Engineer: A phenylalanine in a loop stands out at this site, between a strand and a helix. The target is a DUF2922 domain-containing protein from Anaerosphaera, possibly just one domain of it, and the binder is a nanobody, numbered sequentially along its chain.

Target: MENAKSLELELSDVNEKVLKLSMFDPKDDIAREDIVNFEQAIVSSNVFLGPTGNIKEVSKAYIKEINIKEIL

Starting nanobody: EVQLVESGGGLVQPGGSLRLSCAASGRTSNINAVGWFRQAPGKGRELVASINLRSGSTYYPDSVEGRFTISRDNAKRMVYLQMNSLRAEDTAVYYCAAIKIETEYDAYLYWGQGTQVTVSS

Co-folded model of the target and the binder:
Amino acid sequence: MENAKSLELELSDVNEKVLKLSMFDPKDDIAREDIVNFEQAIVSSNVFLGPTGNIKEVSKAYIKEINIKEIL
Amino acid sequence: EVQLVESGGGLVQPGGSLRLSCAASGRTSNINAVGWFRQAPGKGRELVASINLRSGSTYYPDSVEGRFTISRDNAKRMVYLQMNSLRAEDTAVYYCAAIKIETEYDAYLYWGQGTQVTVSS
């Protein structure tokens, strides 16, 4: 199993239900501006519905990194 | 998982046209939406077109509306961006991006490598 790194975005819809959007192998220099720009794109375009309605915001953004050391 | 490959970029004079293609391969069955973004040097990625593959609804920001058209060919797993009346400010690397729904609560975002569009006289 390989080490994995992803950008995780929690997209909250108008009823506060969360869709988690994952992007693998994110660039190392992701800034707050990149998240804000993406949020505006998703909200403006309405390309993507959340679990119960339109996405209203990115409520959380974080890097998830998993490192696996095999013992056997 | 999903690979996206853009093509069709190049050098074009102001007022000219280009058609970009985004070819999707791999496990593409649950792709819900595709968008085209562009990035000029020193700037962030800007959405310039999107399409919801379930509803067919499209979106364009004011800066390109009337000039750019996104379209799809689901049988060929292709999404296109027709760019007309090109201007110098349209110069950028253009990326396609796809959102794949796995479950009601989980989705994945994929990006292509980008294709350069240069509008210069």
């Amino acid at each position: 199993m390989e080490n994995a790194k992803s950008l995780e975005l929690e997209l909250s819809d108008v009823n506060e239900k969360v869709l988690k959007l994952s992007m693998f192998d994110p660039k190392d220099d992701i800034a707050r501006e990149d998240i804000v720009n993406f949020e505006q794109a998703i909200v403006s375009s309405n390309v993507f519905l959340g679990p119960t309605g339109n996405i209203k915001e990115v409520s959380k953004a974080y890097i998830k990194e998993i490192n696996i050391k095999e013992i056997l | 998982e999903v690979q996206l490959v853009e093509s069709g970029g190049g050098l074009v004079q102001p007022g000219g046209s280009l058609r970009l293609s985004c070819a999707a391969s791999g496990r593409t069955s649950n792709i819900n939406a595709v968008g085209w973004f562009r990035q000029a040097p020193g700037k962030g990625r800007e959405l310039v077109a999107s399409i919801n593959l379930r509803s067919g609804s499209t979106y364009y920001p004011d800066s390109v509306e009337g000039r750019f058209t996104i379209s799809r060919d689901n049988a060929k797993r292709m999404v296109y961006l027709q760019m007309n009346s090109l201007r110098a400010e349209d110069t950028a690397v253009y990326y396609c991006a796809a959102i794949k729904i796995e479950t009601e609560y989980d989705a994945y975002l994929y990006w292509g490598q980008g294709t350069q569009v240069t509008v210069s006289s």

How do they meet?

Analyst: Every structure and outcome here comes from computer prediction, with nothing measured. The binder's CDR3 runs along the target's Lys20 to Phe24 strand and reaches that phenylalanine, Phe48. CDR2 meets target Ser44, Ser45 and Val47, while framework residues touch target Ala41 and Met23.

Engineer: If the binder carried Ala33 to Ser, Ile51 to Trp, Asn52 to Glu and Ala107 to Asn, would its predicted binding get stronger?

Analyst: No, it would weaken sharply, with no reliable pose. Originally, binder Ala33 and Ile51 graze target Val47, and Asn52 hydrogen-bonds to its backbone. Ala107 in CDR3 touches target Leu19 and makes backbone hydrogen bonds with Lys20 and Ser22. A larger side chain might crowd that pairing, but any of the four substitutions could be responsible.

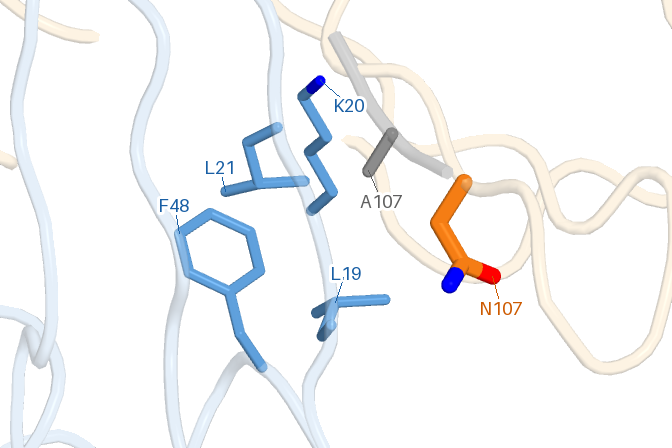
Binder Ala107 to Asn near target Leu19, Lys20, Leu21 and Phe48, with the old side chain gray, the new one orange and target residues blue. Here and below, any dashes link polar atoms that lie close in one sampled model; the discussion ignores those that don't recur across predictions.

Engineer: Tag the variant with Tyr59 to His and Ala107 to Pro: better, worse or tie?

Analyst: Far worse in prediction, with no dependable placement. Binder Tyr59 in CDR2 normally rests against target Ser44 and Ser45. Proline lacks a backbone NH, so at 107 it plausibly breaks the strand pairing, though histidine's share is unknown.

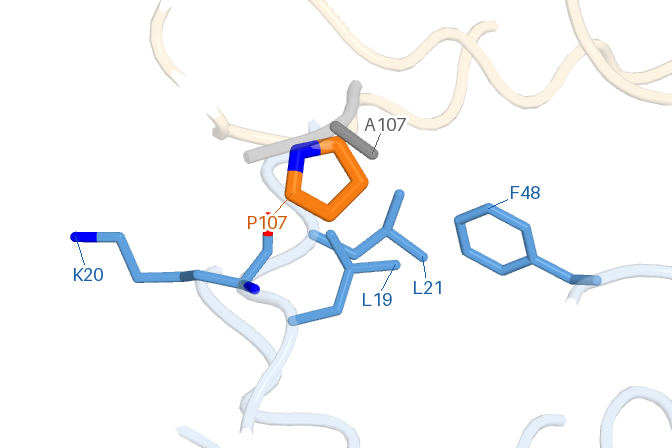
Binder Ala107 to Pro, laid onto the earlier design's pose, near target Leu19, Lys20 and Leu21.

Engineer: Do Ile99 to Trp and Ala107 to Ile tend to improve or spoil binding?

Analyst: They spoil it badly in the model, leaving the pose uncertain. In the starting design, CDR3's Ile99 leans on target Phe48. Both replacements stay hydrophobic but add bulk, so the space here may be limited.

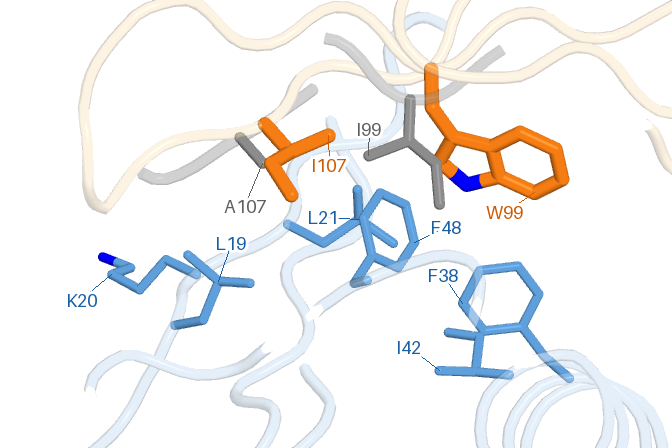
Binder Ala107 to Ile and Ile99 to Trp among target Leu19, Leu21, Phe38 and Phe48.

Engineer: What consequence do Ser50 to Asp and Tyr59 to Ser have?

Analyst: Predicted binding becomes stronger, and this becomes the working design. Binder Asp50 in CDR2 keeps serine's contact with target Val47 and adds a hydrogen bond to Ser45, a natural pairing of carboxylate and hydroxyl. Binder Ser59 gives up tyrosine's contact with target Ser44, but still touches Ser45 and bonds to its backbone. Either substitution could supply the gain.

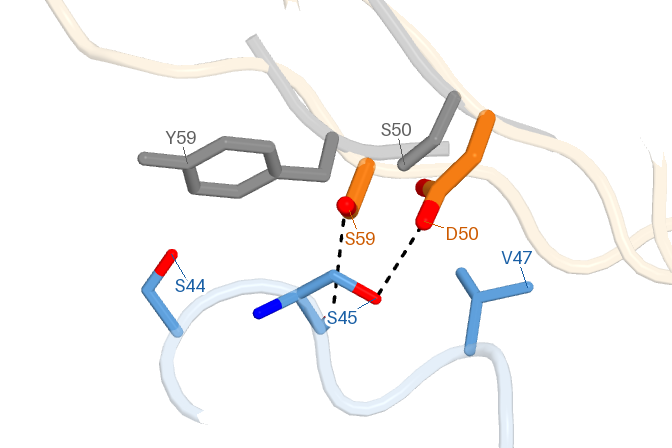
Binder Tyr59 to Ser and Ser50 to Asp beside target Ser44, Ser45 and Val47.

Engineer: Do Ala33 to Leu, Asn52 to Val, Ala107 to Glu and Tyr108 to Asn bring stronger binding than the working design's?

Analyst: No, modelled binding weakens greatly, and no convincing complex forms. In the working design, binder Ala33 and Asn52 only brush target Phe48 and Val47, respectively. Ala107 pairs with the target's strand, and Tyr108 covers its Ser22 and Phe24. Enlarging 107 and removing that ring are both suspects.

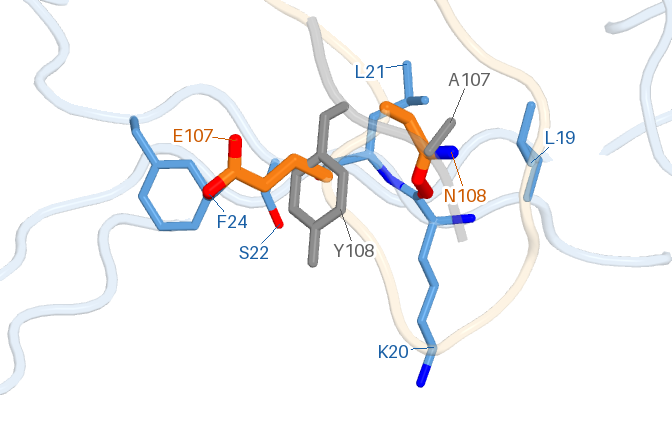
Binder Tyr108 to Asn and Ala107 to Glu along target Leu19 to Ser22 and Phe24.

Engineer: Would Asn52 to Val with Tyr108 to Asp help or hurt?

Analyst: Hurt, and heavily, by prediction. Binder Val52 sits more snugly against target Val47, but Asp108 loses Phe24 and only skims Leu21 and Ser22. Elsewhere, the binder loses Asp50's bond to Ser45, Ile99's contact with Leu21 and Ile101's with Phe48. A carboxylate is probably a poor neighbor for Phe24, although valine may contribute to the drop.

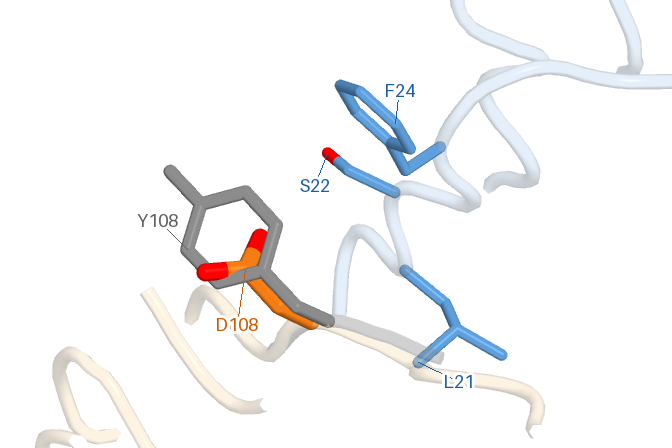
Binder Tyr108 to Asp near target Leu21, Ser22 and Phe24.

Engineer: With Ser59 to Asp and Tyr105 to Met, would binding get stronger?

Analyst: No, it is expected to weaken instead. Binder Asp59 trades target Ser45 for hydrogen bonds with Asn46. Met105 in CDR3 keeps the backbone bond to target Lys20 but loses tyrosine's contact with Pro51, and binder Ile101 slips off Phe48. The new polar contacts apparently fail to offset those losses.

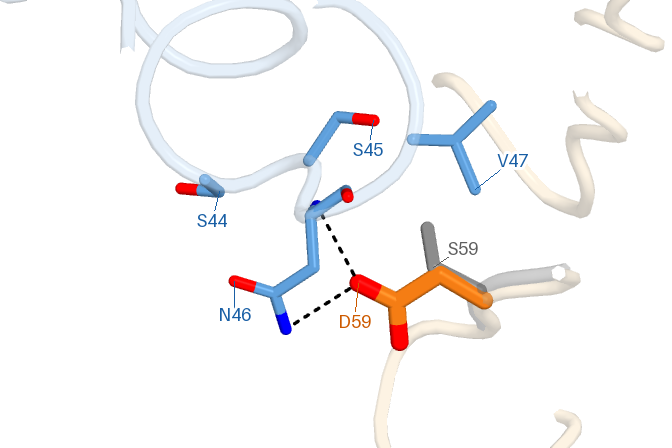
Binder Ser59 to Asp near target Ser44, Ser45, Asn46 and Val47.

Engineer: Better, worse or tie for Asp50 to Ser with Asp106 to Tyr?

Analyst: Worse, as computed. Binder Ser50 touches target Val47 and Phe48 but loses the Ser45 hydrogen bond. In CDR3, Asp106 hardly reaches the target, whereas tyrosine lies against its Lys20 and bonds to Ser22. Binder Ala33 gains contact with Phe48 as Ile101 loses it. A decline despite added contacts suggests Asp50 matters, without isolating it.

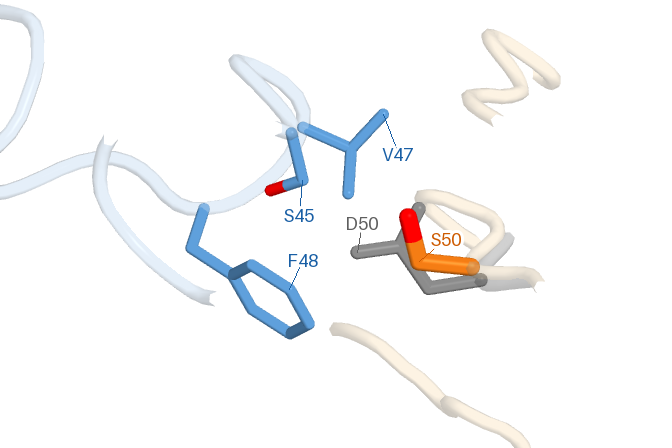
Binder Asp50 to Ser beside target Ser45, Val47 and Phe48.

Engineer: Do Asp50 to Glu and Ile99 to Val improve binding or spoil it?

Analyst: They spoil predicted binding severely. Binder Glu50 keeps target Ser45 and Val47 and adds a bond to the Asn46 backbone, while binder Tyr110 gains Phe24. The shorter Val99 still touches target Phe48 but misses Leu21, and Ile101 leaves Phe48. Looser hydrophobic packing may contribute, but the contacts hardly explain so large a drop.

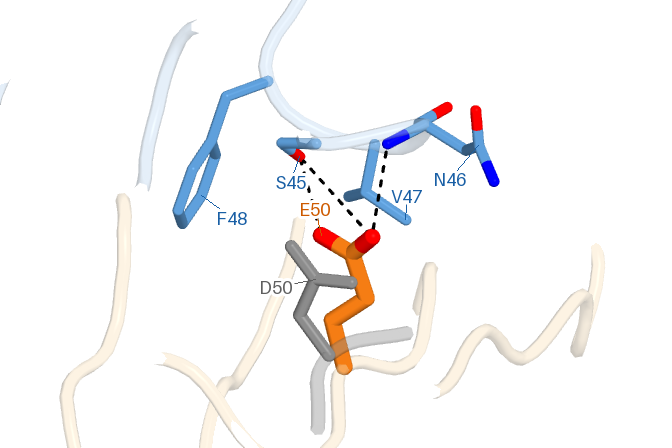
Binder Asp50 to Glu near target Ser45, Asn46, Val47 and Phe48.

Engineer: What follows from Asp50 to Glu with Tyr110 to Ser?

Analyst: Binding becomes much weaker in the model, without a settled pose. Binder Tyr110 in CDR3 has no consistent target contact to lose, though it could support its own loop. With glutamate in both this variant and the previous one, I suspect position 50 is sensitive to length as well as charge.

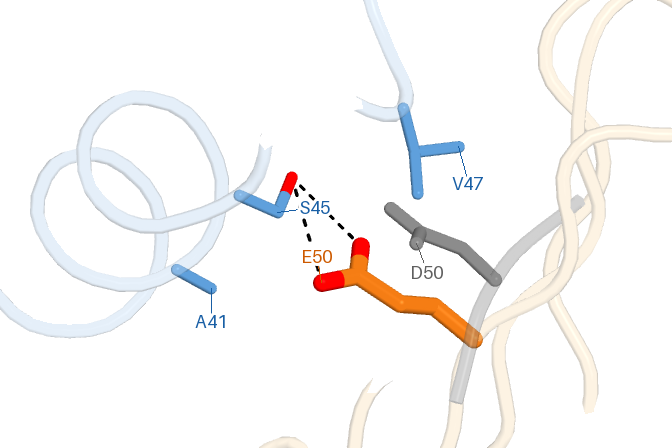
Binder Asp50 to Glu near target Ala41, Ser45 and Val47.

Engineer: Does combining Ser57 to Thr, Thr58 to Ile, Ile99 to Gly and Tyr105 to Val beat the working design?

Analyst: No, predicted binding falls steeply, and the binder's position is unresolved. Its CDR2 residues Ser57 and Thr58 only graze target Val47 beforehand. Glycine removes the side chain that spans target Leu21 and Phe48, and valine may be too short to reach Pro51, making the CDR3 substitutions the likelier causes.

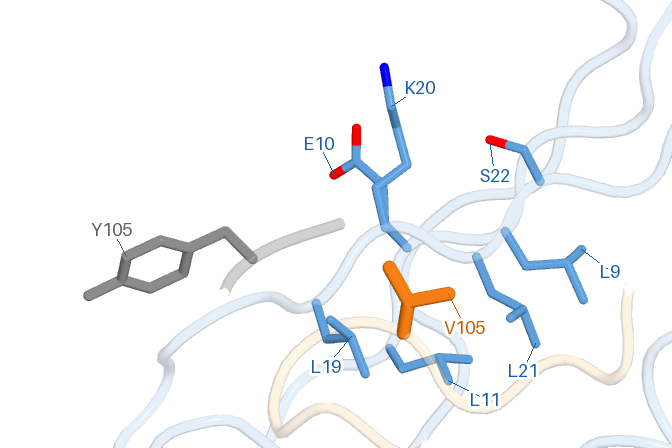
Binder Tyr105 to Val, laid onto the earlier design's pose, near target Leu9 to Leu11 and Leu19 to Ser22.

Engineer: Would Asp50 to Arg and Ala107 to Ser help or hurt?

Analyst: They are predicted to hurt greatly, and no trustworthy pose emerges. Arginine puts a long, positive side chain where binder Asp50 bonds to target Ser45. Serine is barely larger than Ala107, but brings a hydroxyl near the target's leucines. Either mismatch could matter.

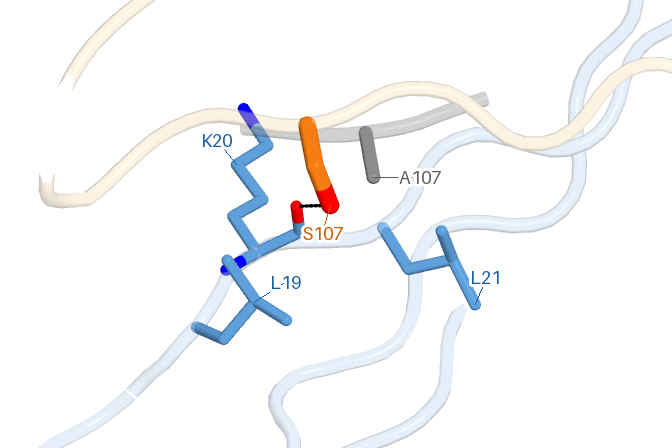
Binder Ala107 to Ser beside target Leu19, Lys20 and Leu21.

Engineer: If the binder had Asp50 to Tyr, Ser59 to Ala, Ile99 to Tyr and Tyr105 to Asp, would it bind more strongly?

Analyst: No, far more weakly in prediction, with no clear docking arrangement. Both binder residues that hydrogen-bond to target Ser45 change, a ring replaces Ile99 beside target Leu21 and Phe48, and a charge replaces the ring against Pro51. Their effects cannot be separated.

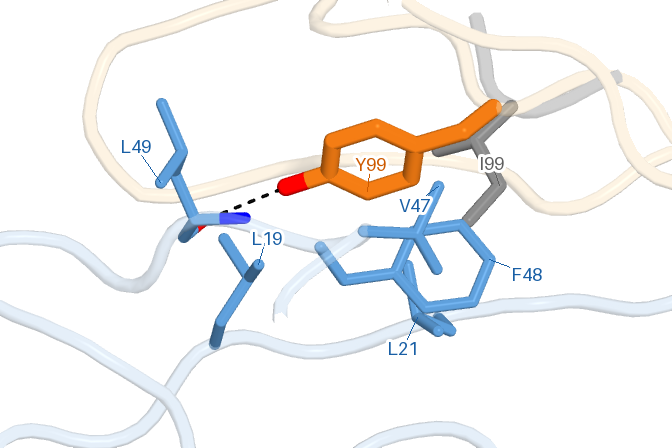
Binder Ile99 to Tyr among target Leu19, Leu21, Val47, Phe48 and Leu49.

Engineer: How would you tag Asn32 to Gln with Ser59 to Tyr?

Analyst: Better by prediction, so both enter the working design. In CDR1, Asn32 only skims target Phe48, while the longer glutamine lies against the ring and hydrogen-bonds to the Leu49 backbone. Binder Tyr59 gives up serine's hydrogen bond and again covers target Ser44 and Ser45. Credit could go to either, but Ser59 is evidently dispensable here.

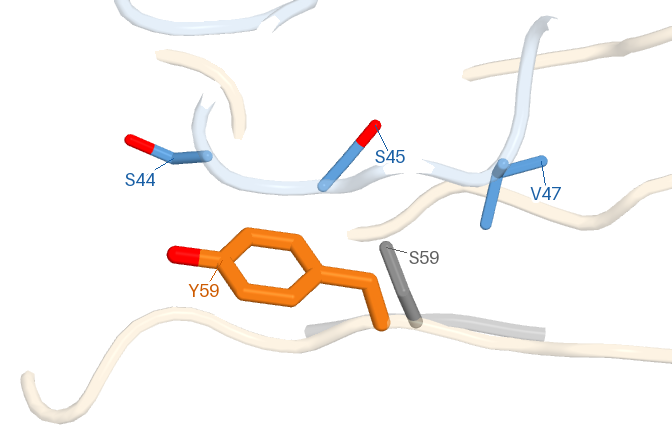
Binder Ser59 to Tyr against target Ser44, Ser45 and Val47.

Engineer: Do Thr58 to Ile, Ile101 to Leu, Tyr105 to Leu and Tyr108 to Ile tend to improve or spoil binding?

Analyst: They improve modelled binding, and all four carry forward. Binder Ile58 still just grazes target Val47, and Leu101 loses an already faint contact with Phe48. Leu105 keeps both the Lys20 backbone bond and the Pro51 contact. Ile108 keeps target Phe24 but leaves Ser22. The contacts don't explain the gain, though they suggest that aliphatic side chains can replace both rings.

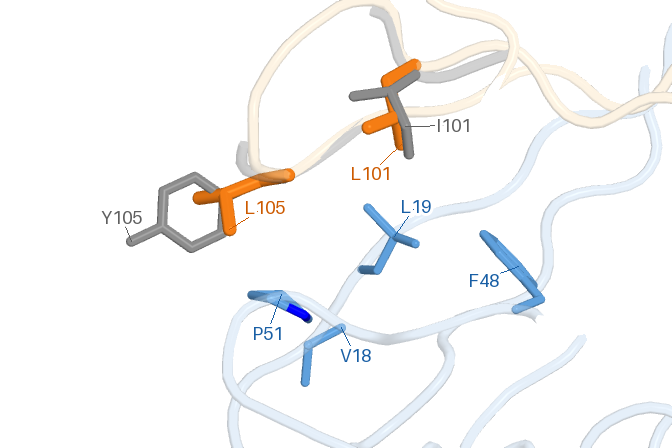
Binder Tyr105 to Leu and Ile101 to Leu near target Val18, Leu19, Phe48 and Pro51.

Engineer: What consequence do Ser57 to Arg and Leu109 to Ile have?

Analyst: Essentially none; predicted binding is about the same, so the working design stands. Where serine only brushes target Val47, binder Arg57 contacts both Val47 and Asn46 and bonds to the latter's backbone. Ile109 in CDR3 preserves leucine's contacts with target Leu21, Met23 and Phe38, and the backbone bond to Ser22. The extra contacts bring no evident net benefit.

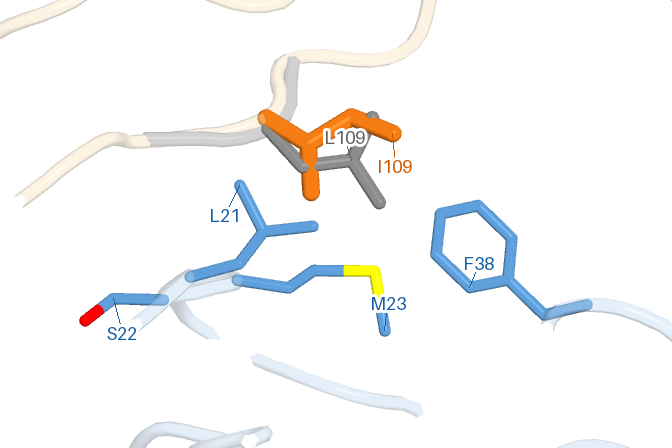
Binder Leu109 to Ile against target Leu21, Ser22, Met23 and Phe38.

Engineer: Which design comes out best overall?

Analyst: The one from round fifteen, with Gln32, Asp50, Ile58, Leu101, Leu105 and Ile108, and Tyr59 as at the start. Its predicted binding is far better than the starting design's, and its interface is modelled with confidence.

Final nanobody: EVQLVESGGGLVQPGGSLRLSCAASGRTSNIQAVGWFRQAPGKGRELVADINLRSGSIYYPDSVEGRFTISRDNAKRMVYLQMNSLRAEDTAVYYCAAIKLETELDAILYWGQGTQVTVSS

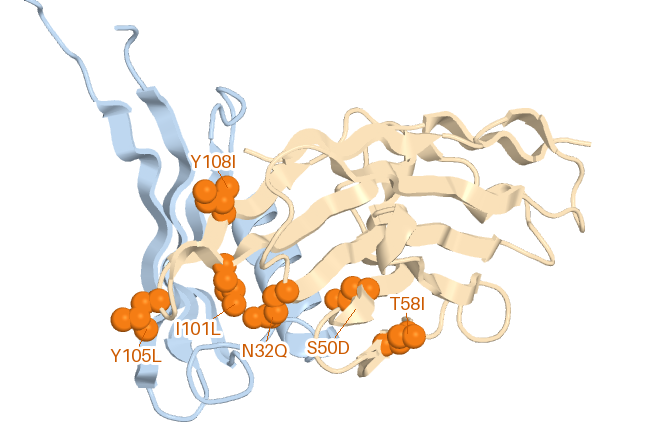
The whole final complex, with the target pale blue, the binder pale orange and side chains that differ from the start as orange spheres.

Engineer: So what does this target want from a binder?

Analyst: The predictions favor a CDR3 that pairs backbone to backbone with target Lys20 and Ser22, keeping alanine at binder position 107. Around it they favor medium-sized hydrophobic side chains: Ile99 against target Leu21 and Phe48, Leu105 against Pro51, Ile108 against Phe24, and leucine or isoleucine at 109 against Leu21, Met23 and Phe38. Binder framework residues Phe37, Leu47 and Trp111 extend that nonpolar surface.

At the target's helix and loop, they favor well-placed hydrogen bonds, from binder Asp50 to Ser45, Asn52 to the Val47 backbone and Gln32 to the Leu49 backbone, with Tyr59 covering Ser44 and Ser45. They disfavor replacing Ala107 or Asp50, resizing Ile99, and putting small polar or acidic residues at 108. Every substitution comes with others, so these preferences remain inferences from combinations.